A surface that mixes charged and oily side chains poses a double problem for a binder: any charge it buries needs a partner to replace the lost water, while the nonpolar patches need a close fit in shape. The site here, on a bacterial toxin, was such a surface, and the binder was a nanobody of 119 residues.

The target sequence: MSRVRFTPEARTDLHDIWDYIARDTVDSASRFTDTIEEKCRLLGASPEMGRGRPELAPDLRSFPVGNYVIFYRPVRGGVEVVRVLSAARDIPSLF

The starting nanobody: EVQLLESGGGLVQPGGSLRLSCAASGRLFNLLAMAWFRQAPGKERELVSEIFSGGMKLYADSVKGRFTISRDNSKNTLYLQMNSLKPEDTAVYYCNANILEGGRSRDYWGQGTLVTVSS

Folding the sequences together gives this model.
Amino acid sequence: MSRVRFTPEARTDLHDIWDYIARDTVDSASRFTDTIEEKCRLLGASPEMGRGRPELAPDLRSFPVGNYVIFYRPVRGGVEVVRVLSAARDIPSLF
Amino acid sequence: EVQLLESGGGLVQPGGSLRLSCAASGRLFNLLAMAWFRQAPGKERELVSEIFSGGMKLYADSVKGRFTISRDNSKNTLYLQMNSLKPEDTAVYYCNANILEGGRSRDYWGQGTLVTVSS
Repeated sequence: MSRVRFTPEARTDLHDIWDYIARDTVDSASRFTDTIEEKCRLLGASPEMGRGRPELAPDLRSFPVGNYVIFYRPVRGGVEVVRVLSAARDIPSLF
Repeated sequence: EVQLLESGGGLVQPGGSLRLSCAASGRLFNLLAMAWFRQAPGKERELVSEIFSGGMKLYADSVKGRFTISRDNSKNTLYLQMNSLKPEDTAVYYCNANILEGGRSRDYWGQGTLVTVSS
């Protein structure tokens, strides 16, 4: 089984995104969480699916999901999800 | 399989504007992102701006507020609007497409278009 870990910042990112979406509907927020979890499992099994981001941080990779981008790094046996960010953020300043 | 052709480079004075275009052809299935990179003489190639498949945009700090990336999906064309150009923007600008193929991301590159900012 591939390992998926989340940094404290990534957990906060997910909670904030869920809260934002849930203001419209809880069902949409839950579908978002399910989709992100599924993509994270896929990335854990195949870390090369995302693009390398050496310009932002060593070993960092990114994978887009809808209007969001999962930023992660490969770790032994899987991935560590570093951030989950939307298009409204100034992404380079966050790394 | 993917072909990228840049255009719109040239000589421009400081403070001027230029718009780069990149026509993409071939198989664009599973596109993750398109981007502009640049390489100045004696320097490494660096990311200028990127637009992810979902529409999120990323800019290098050195170009924020001056450059705007956009994409016309109906024409498979990537654009870079460059305003308030400076001599340090002088470089060859490369179009890039990042695609998921065979379970890994893969980069395709254009030939580049030269931008010279000089008095």

Numbering runs sequentially along each chain and follows no antibody scheme. All the structures and binding effects described were calculated, and only experiments could confirm them.

In the starting model, the binder's Glu50 formed salt bridges with the toxin's Arg51 and Arg53, and Asn96, Asn98 and Asp107 of the binder's third variable loop, CDR3, also gathered around Arg51. The binder's Leu32, Phe52, Met56 and Leu58 covered a less polar stretch that included the toxin's Pro64, Val69 and Ile91. Each round edited the parent, meaning the best nanobody so far, and was compared with it.

Round 1 combined Y59F, N98M and L100F, and the predicted effect was strongly negative. In the parent, Asn98 lay against the toxin's Arg51 and Leu100 against its Met49 and Phe63, while the binder's Tyr59, in CDR2, only grazed the target. The variant could not be placed reliably. Larger CDR3 side chains may have crowded the site, but the edits could not be judged separately.

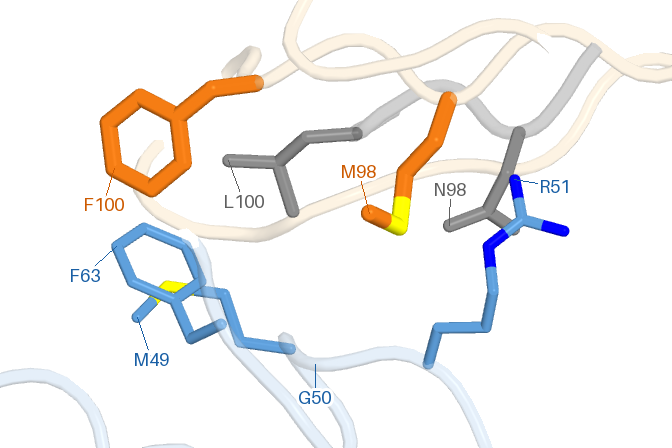
N98M and L100F near the toxin's Met49, Arg51 and Phe63, with old side chains gray, new ones orange and target residues blue. Only one of the repeated predictions is pictured each time, with dashes for its possible hydrogen bonds; the description keeps to bonds found in a majority of the models.

Round 2 made a single edit, S105T, for a large predicted loss. The binder's Ser105 had shared a backbone hydrogen bond with the toxin's Glu48 and also bonded to the backbone of its Gly50. With threonine, the pose became uncertain. Threonine keeps the hydroxyl but branches next to the main chain, so the two backbones probably ran too close to admit its extra methyl group.

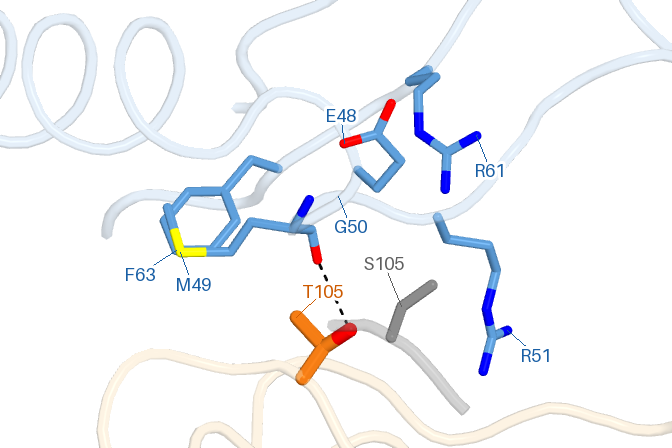
S105T beside the toxin's Glu48, Met49, Gly50 and Arg51.

With A33S, S53T and G103N in round 3, the modelled interaction got stronger. In CDR3, Asn103 reached the toxin's Ser46 and hydrogen-bonded to it, where glycine had only brushed the surface. The binder's Ser33 touched the toxin's Arg51 as lightly as alanine had, and its Thr53 made no lasting contact. The new bond was the visible change, though no edit was isolated. All three were carried forward.

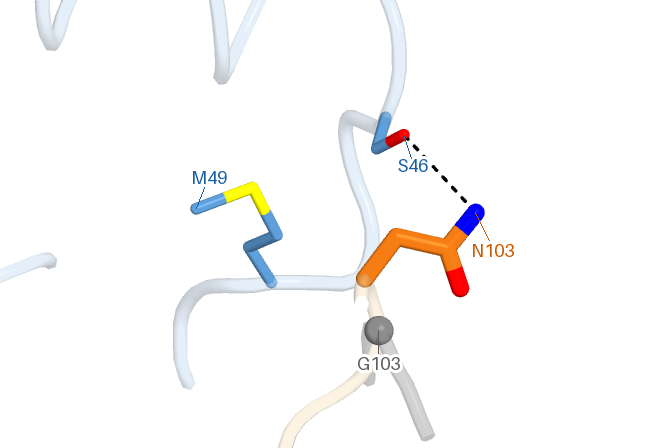
G103N near the toxin's Ser46 and Met49.

Round 4 paired L32I with the reversal N103G and gave a predicted gain. In CDR1, Ile32 kept leucine's contact with the toxin's Pro64 but gave up its Phe63. The binder's Met56 shifted from the toxin's Ser86 and Ile91 toward Asn67 and Tyr68, and the binder's Leu58 picked up the toxin's Ala87, suggesting that the nonpolar face had settled differently. The bond to the toxin's Ser46 vanished, so it was evidently dispensable. This variant became the parent.

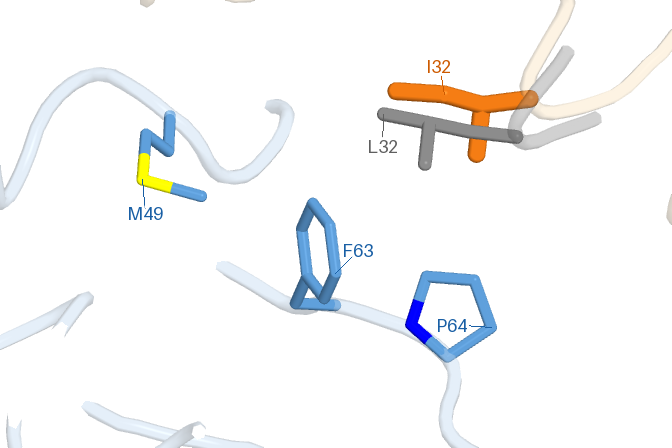
L32I beside the toxin's Met49, Phe63 and Pro64.

The modelled interaction became much weaker in round 5, with F52Y and N96F. The parent's Phe52, in CDR2, rested on the toxin's Pro64 and Val69, and its Asn96 hydrogen-bonded to the toxin's Arg51. No trustworthy pose emerged. One edit brought a hydroxyl to a nonpolar contact and the other removed a hydrogen-bond partner, and either could have been responsible.

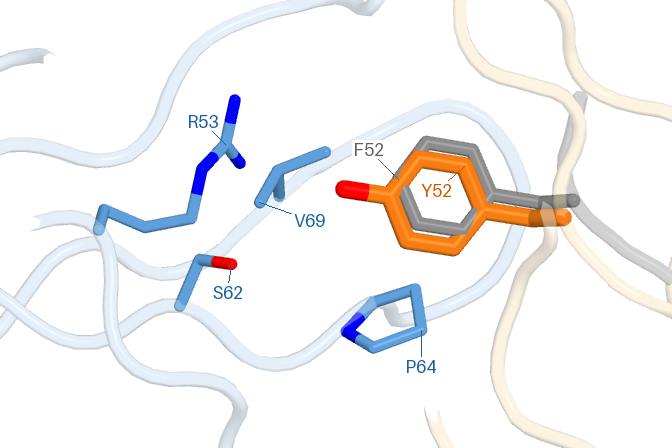
F52Y near the toxin's Arg53, Pro64 and Val69.

Round 6 tried F52E with D107E, and the predicted loss was large. The variant's position on the toxin was unresolved. Glutamate at binder position 52 would have set a charge against the toxin's Pro64 and Val69, which cannot compensate it. Glu107 kept the charge with which Asp107 had paired with the toxin's Arg51, but its extra length may have spoiled the geometry.

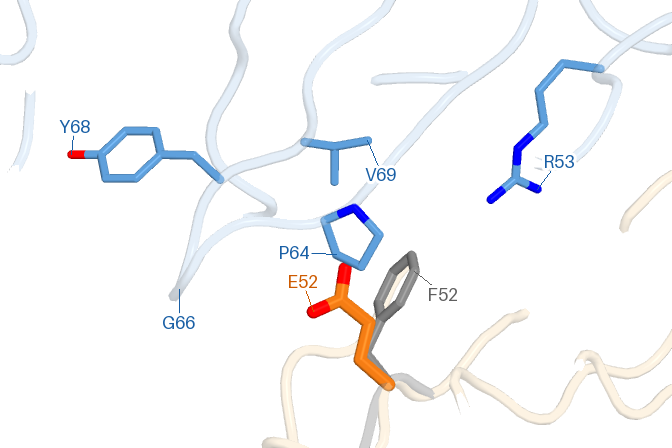
F52E, overlaid on the parent's pose, near the toxin's Arg53, Pro64 and Val69.

F52L and R104N, in round 7, had a sharply negative predicted effect. The parent's Arg104, in CDR3, lay along the toxin's Glu48 and formed a salt bridge with it, which the short, neutral asparagine could not do. Leucine preserved the oily character of the binder's Phe52 but not its flat ring. With no dependable pose, both explanations remained inferences.

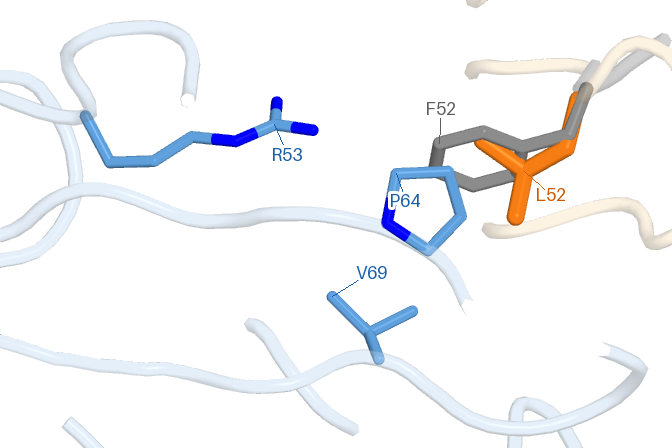
F52L, superimposed on the parent's pose, beside the toxin's Arg53, Pro64 and Val69.

Round 8 brought together I32G, L100F and R104K, and the modelled interaction weakened greatly. Glycine removed the side chain that met the toxin's Pro64, phenylalanine enlarged the one that met its Met49, and lysine offered its Glu48 the same charge in a different shape. The complex could not be modelled with assurance, so this round did not show whether lysine alone would have served.

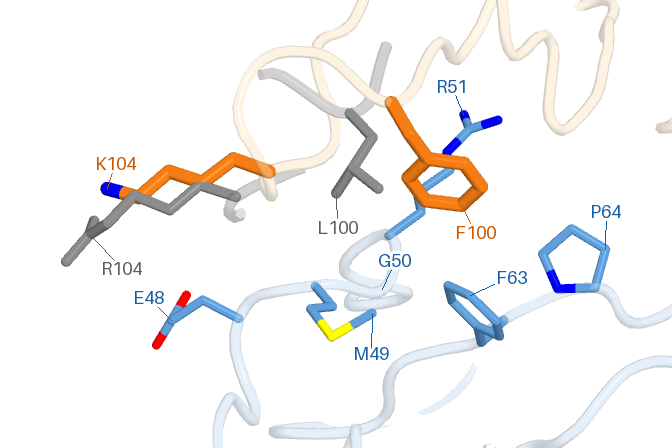
L100F and R104K near the toxin's Glu48, Met49 and Phe63.

A large predicted loss followed N98Y and D107Y in round 9. Both binder positions had faced the toxin's Arg51, asparagine by close contact and aspartate through a salt bridge. The variant found no convincing pose. Aromatic rings can stack with arginine, but here they probably cost too much in space and in lost charge pairing.

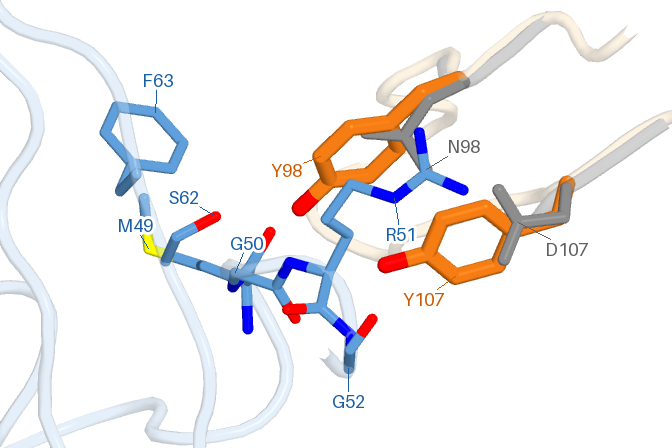
N98Y and D107Y, laid onto the parent's pose, around the toxin's Gly50, Arg51 and Gly52.

In round 10, F52S, M56L and Y59F made the modelled interaction far weaker. The parent's Met56 stretched across the toxin's Asn67, Tyr68, Val69 and Ala87, next to the patch covered by the binder's Phe52. Serine and leucine would both have shortened the reach of CDR2 over this surface, though the pose was too uncertain to confirm it.

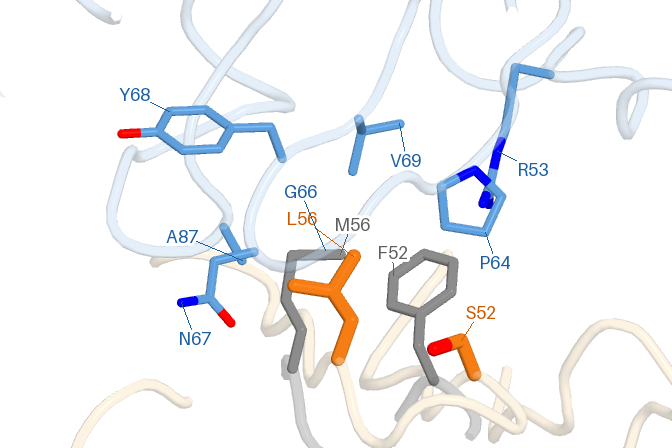
F52S and M56L near the toxin's Pro64, Asn67, Tyr68, Val69 and Ala87.

Round 11 tested R104F alone, and the predicted effect was strongly negative. Phenylalanine supplied bulk but no charge to pair with the toxin's Glu48, and no reliable pose was obtained. This edit isolated the binder's Arg104 as important. Since the asparagine and lysine variants had also lost, arginine's combination of reach and charge seemed the best match.

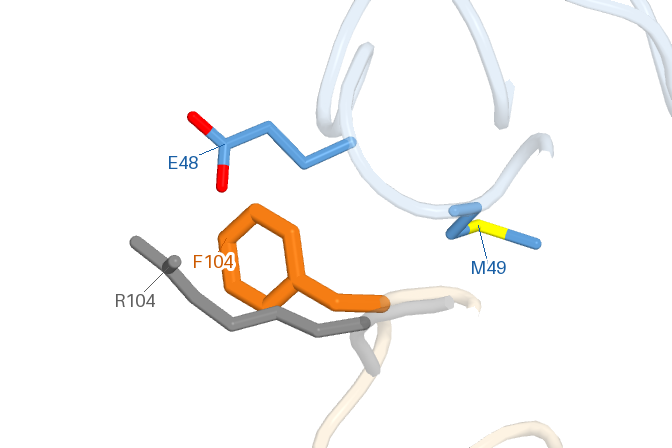
R104F, placed on the parent's pose, beside the toxin's Glu48 and Met49.

M56S, the only edit of round 12, produced a large predicted loss. Serine formed hydrogen bonds to the toxin's Asn67 and the backbone of its Gly66, but methionine's broad contact was gone, and the binder's Leu58 lost touch with the toxin's Ala87. New hydrogen bonds often just replace bonds to water, and these apparently could not repay the lost packing.

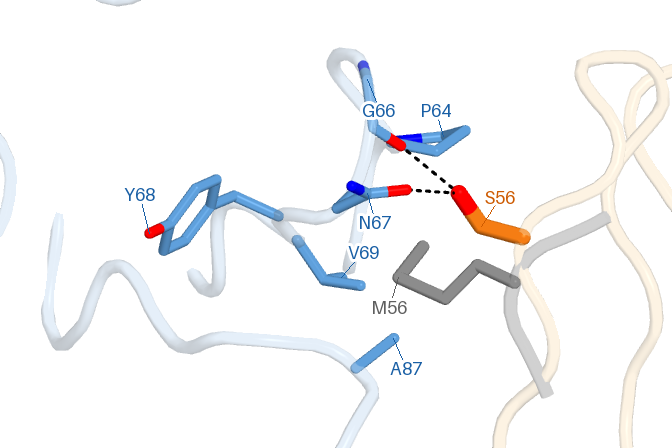
M56S among the toxin's Gly66, Asn67, Tyr68, Val69 and Ala87.

Round 13 introduced G54E, and the predicted effect was positive. The binder's Gly54, in CDR2, had made no persistent contact, and glutamate only skimmed the toxin's Gly66, forming no salt bridge. The contacts did not explain the gain; an effect on loop shape or overall charge was possible. Glu54 was kept in the new parent.

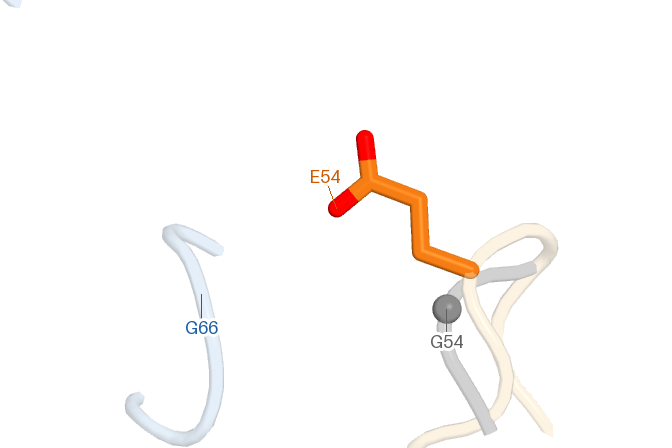
G54E next to the toxin's Gly66.

With E50H and S105D in round 14, the modelled interaction got much weaker. Histidine removed the negative charge that had joined the binder's Glu50 to the toxin's Arg51 and Arg53. Aspartate put a larger, charged group where the binder's Ser105 ran close to the toxin's Glu48 and Gly50. Either was a plausible cause, and the variant's placement remained doubtful.

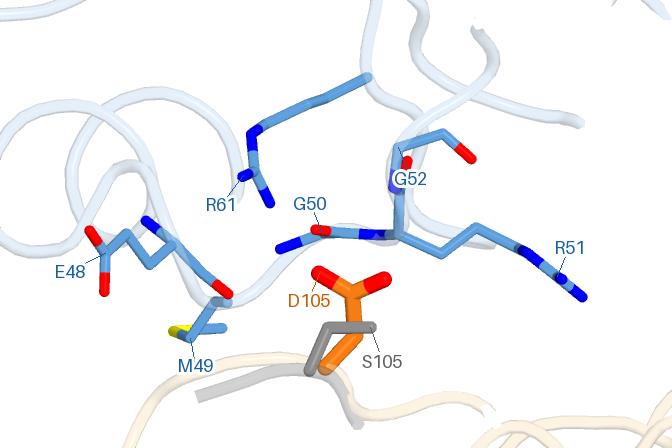
S105D, overlaid on the parent's pose, beside the toxin's Glu48, Gly50 and Arg51.

Round 15 combined F52M and S105N for a large predicted loss. The binder's Met52 still met the toxin's Pro64, and its Asn105 kept the backbone bond to the toxin's Glu48 while adding one to the backbone of Met49. However, the salt bridge from the binder's Arg104 to that Glu48 disappeared, although another formed between the binder's Lys64 and the toxin's Asp90. A larger residue at 105 may have disturbed its neighbor, but F52M could also have contributed.

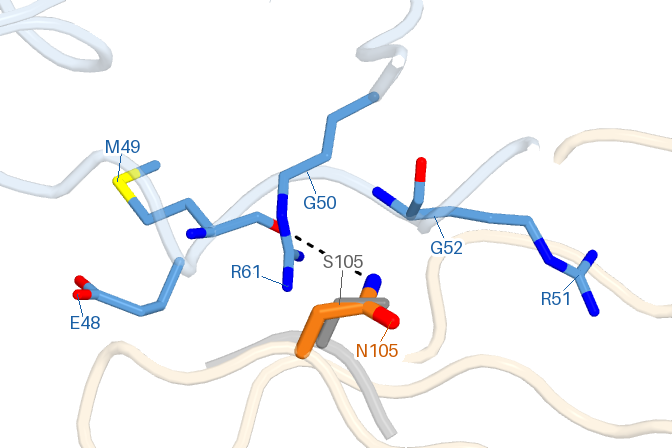
S105N near the toxin's Glu48, Met49, Gly50 and Arg51.

The predicted effect of M56L and N96E, in round 16, was strongly negative. The binder's Glu96 turned a hydrogen bond with the toxin's Arg51 into a salt bridge, but that arginine already had acidic partners and perhaps gained little from another. Leu56 retained the toxin's Asn67 and Ala87 while losing its Tyr68 and Val69. As with serine, reduced coverage was a plausible cost.

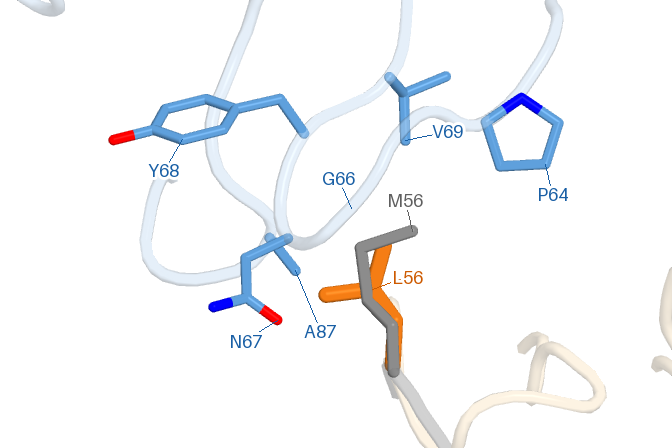
M56L near the toxin's Asn67, Tyr68, Val69 and Ala87.

In round 17, I32N and Y59W left the modelled interaction far weaker. The binder's Asn32 no longer lay against the toxin's Pro64, and its Trp59 made only glancing contact with the toxin's Pro92. The binder's Ser105 also lost its packing against the toxin's Gly50 and Arg51. A nonpolar residue at 32 may have helped seat the wider interface, though tryptophan's part could not be separated.

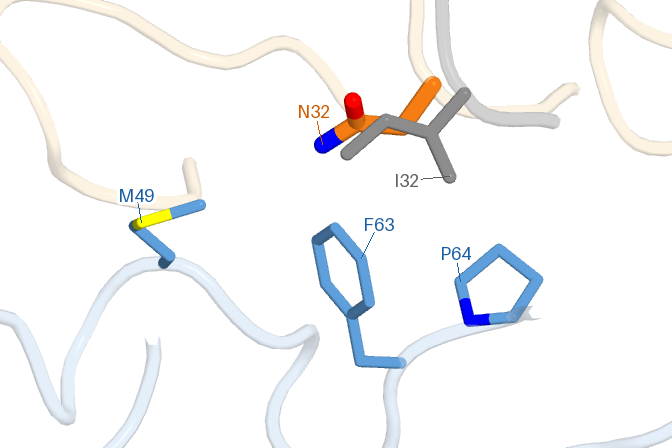
I32N near the toxin's Met49, Phe63 and Pro64.

Round 18 applied L58V, L100R and G103V, and the predicted loss was large. Valine shortened the CDR2 side chain that reached the toxin's Ala87 and Ile91, arginine brought charge to the contact with its Met49, and the other valine probably restricted CDR3. No credible pose was available to distinguish these effects.

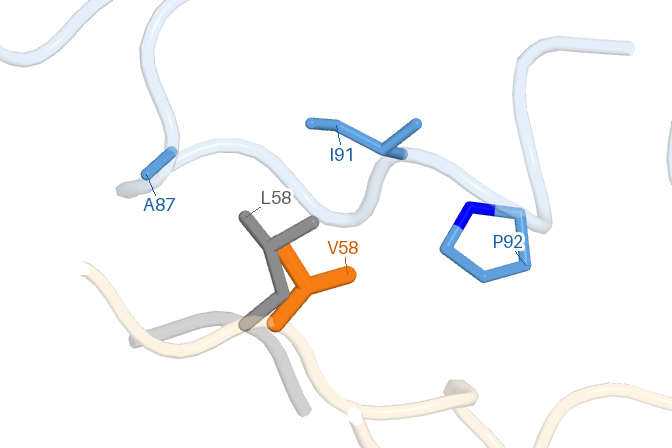
L58V beside the toxin's Ala87, Ile91 and Pro92.

The best design overall was the parent established in round 13, which differed from the start by L32I, A33S, S53T and G54E. Its modelled interaction was far stronger than that of the starting nanobody, and its interface was predicted with confidence.

Its sequence: EVQLLESGGGLVQPGGSLRLSCAASGRLFNLISMAWFRQAPGKERELVSEIFTEGMKLYADSVKGRFTISRDNSKNTLYLQMNSLKPEDTAVYYCNANILEGGRSRDYWGQGTLVTVSS

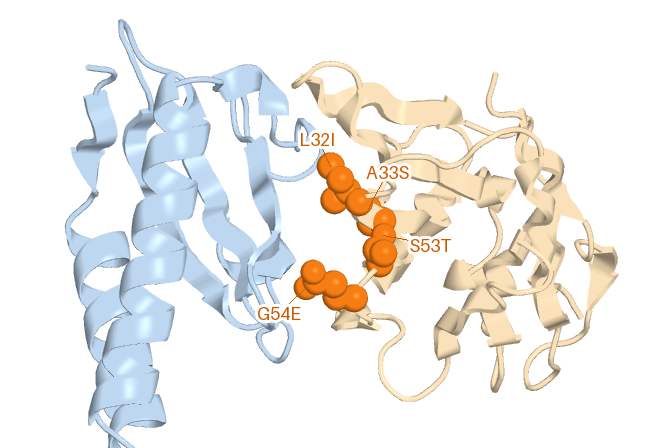
The whole final complex, with the toxin pale blue, the nanobody pale orange and the side chains that differ from the start as orange spheres.

For this target, the predictions favored a polar cradle around the toxin's Arg51, built from the binder's Glu50, Asn96, Asn98 and Asp107, with Glu50 also pairing with the toxin's Arg53. At the toxin's Glu48 they favored arginine at binder position 104 and a small, unbranched serine at 105. On the nonpolar side they favored the binder's Ile32 and Phe52 against the toxin's Pro64, a long, flexible Met56 across the toxin's Asn67, Tyr68, Val69 and Ala87, and leucines at binder positions 58 and 100 against the toxin's Ile91 and Met49, respectively.

Single edits supported the binder's Met56, Arg104 and Ser105 most directly, along with Glu54 at the rim; the other preferences rested on contacts and combined edits. The predictions argued against crowding the toxin's Arg51, enlarging binder residue 105, and trading nonpolar coverage for extra hydrogen bonds. Every retained change lay outside the network of salt bridges, which the computed results favored leaving intact.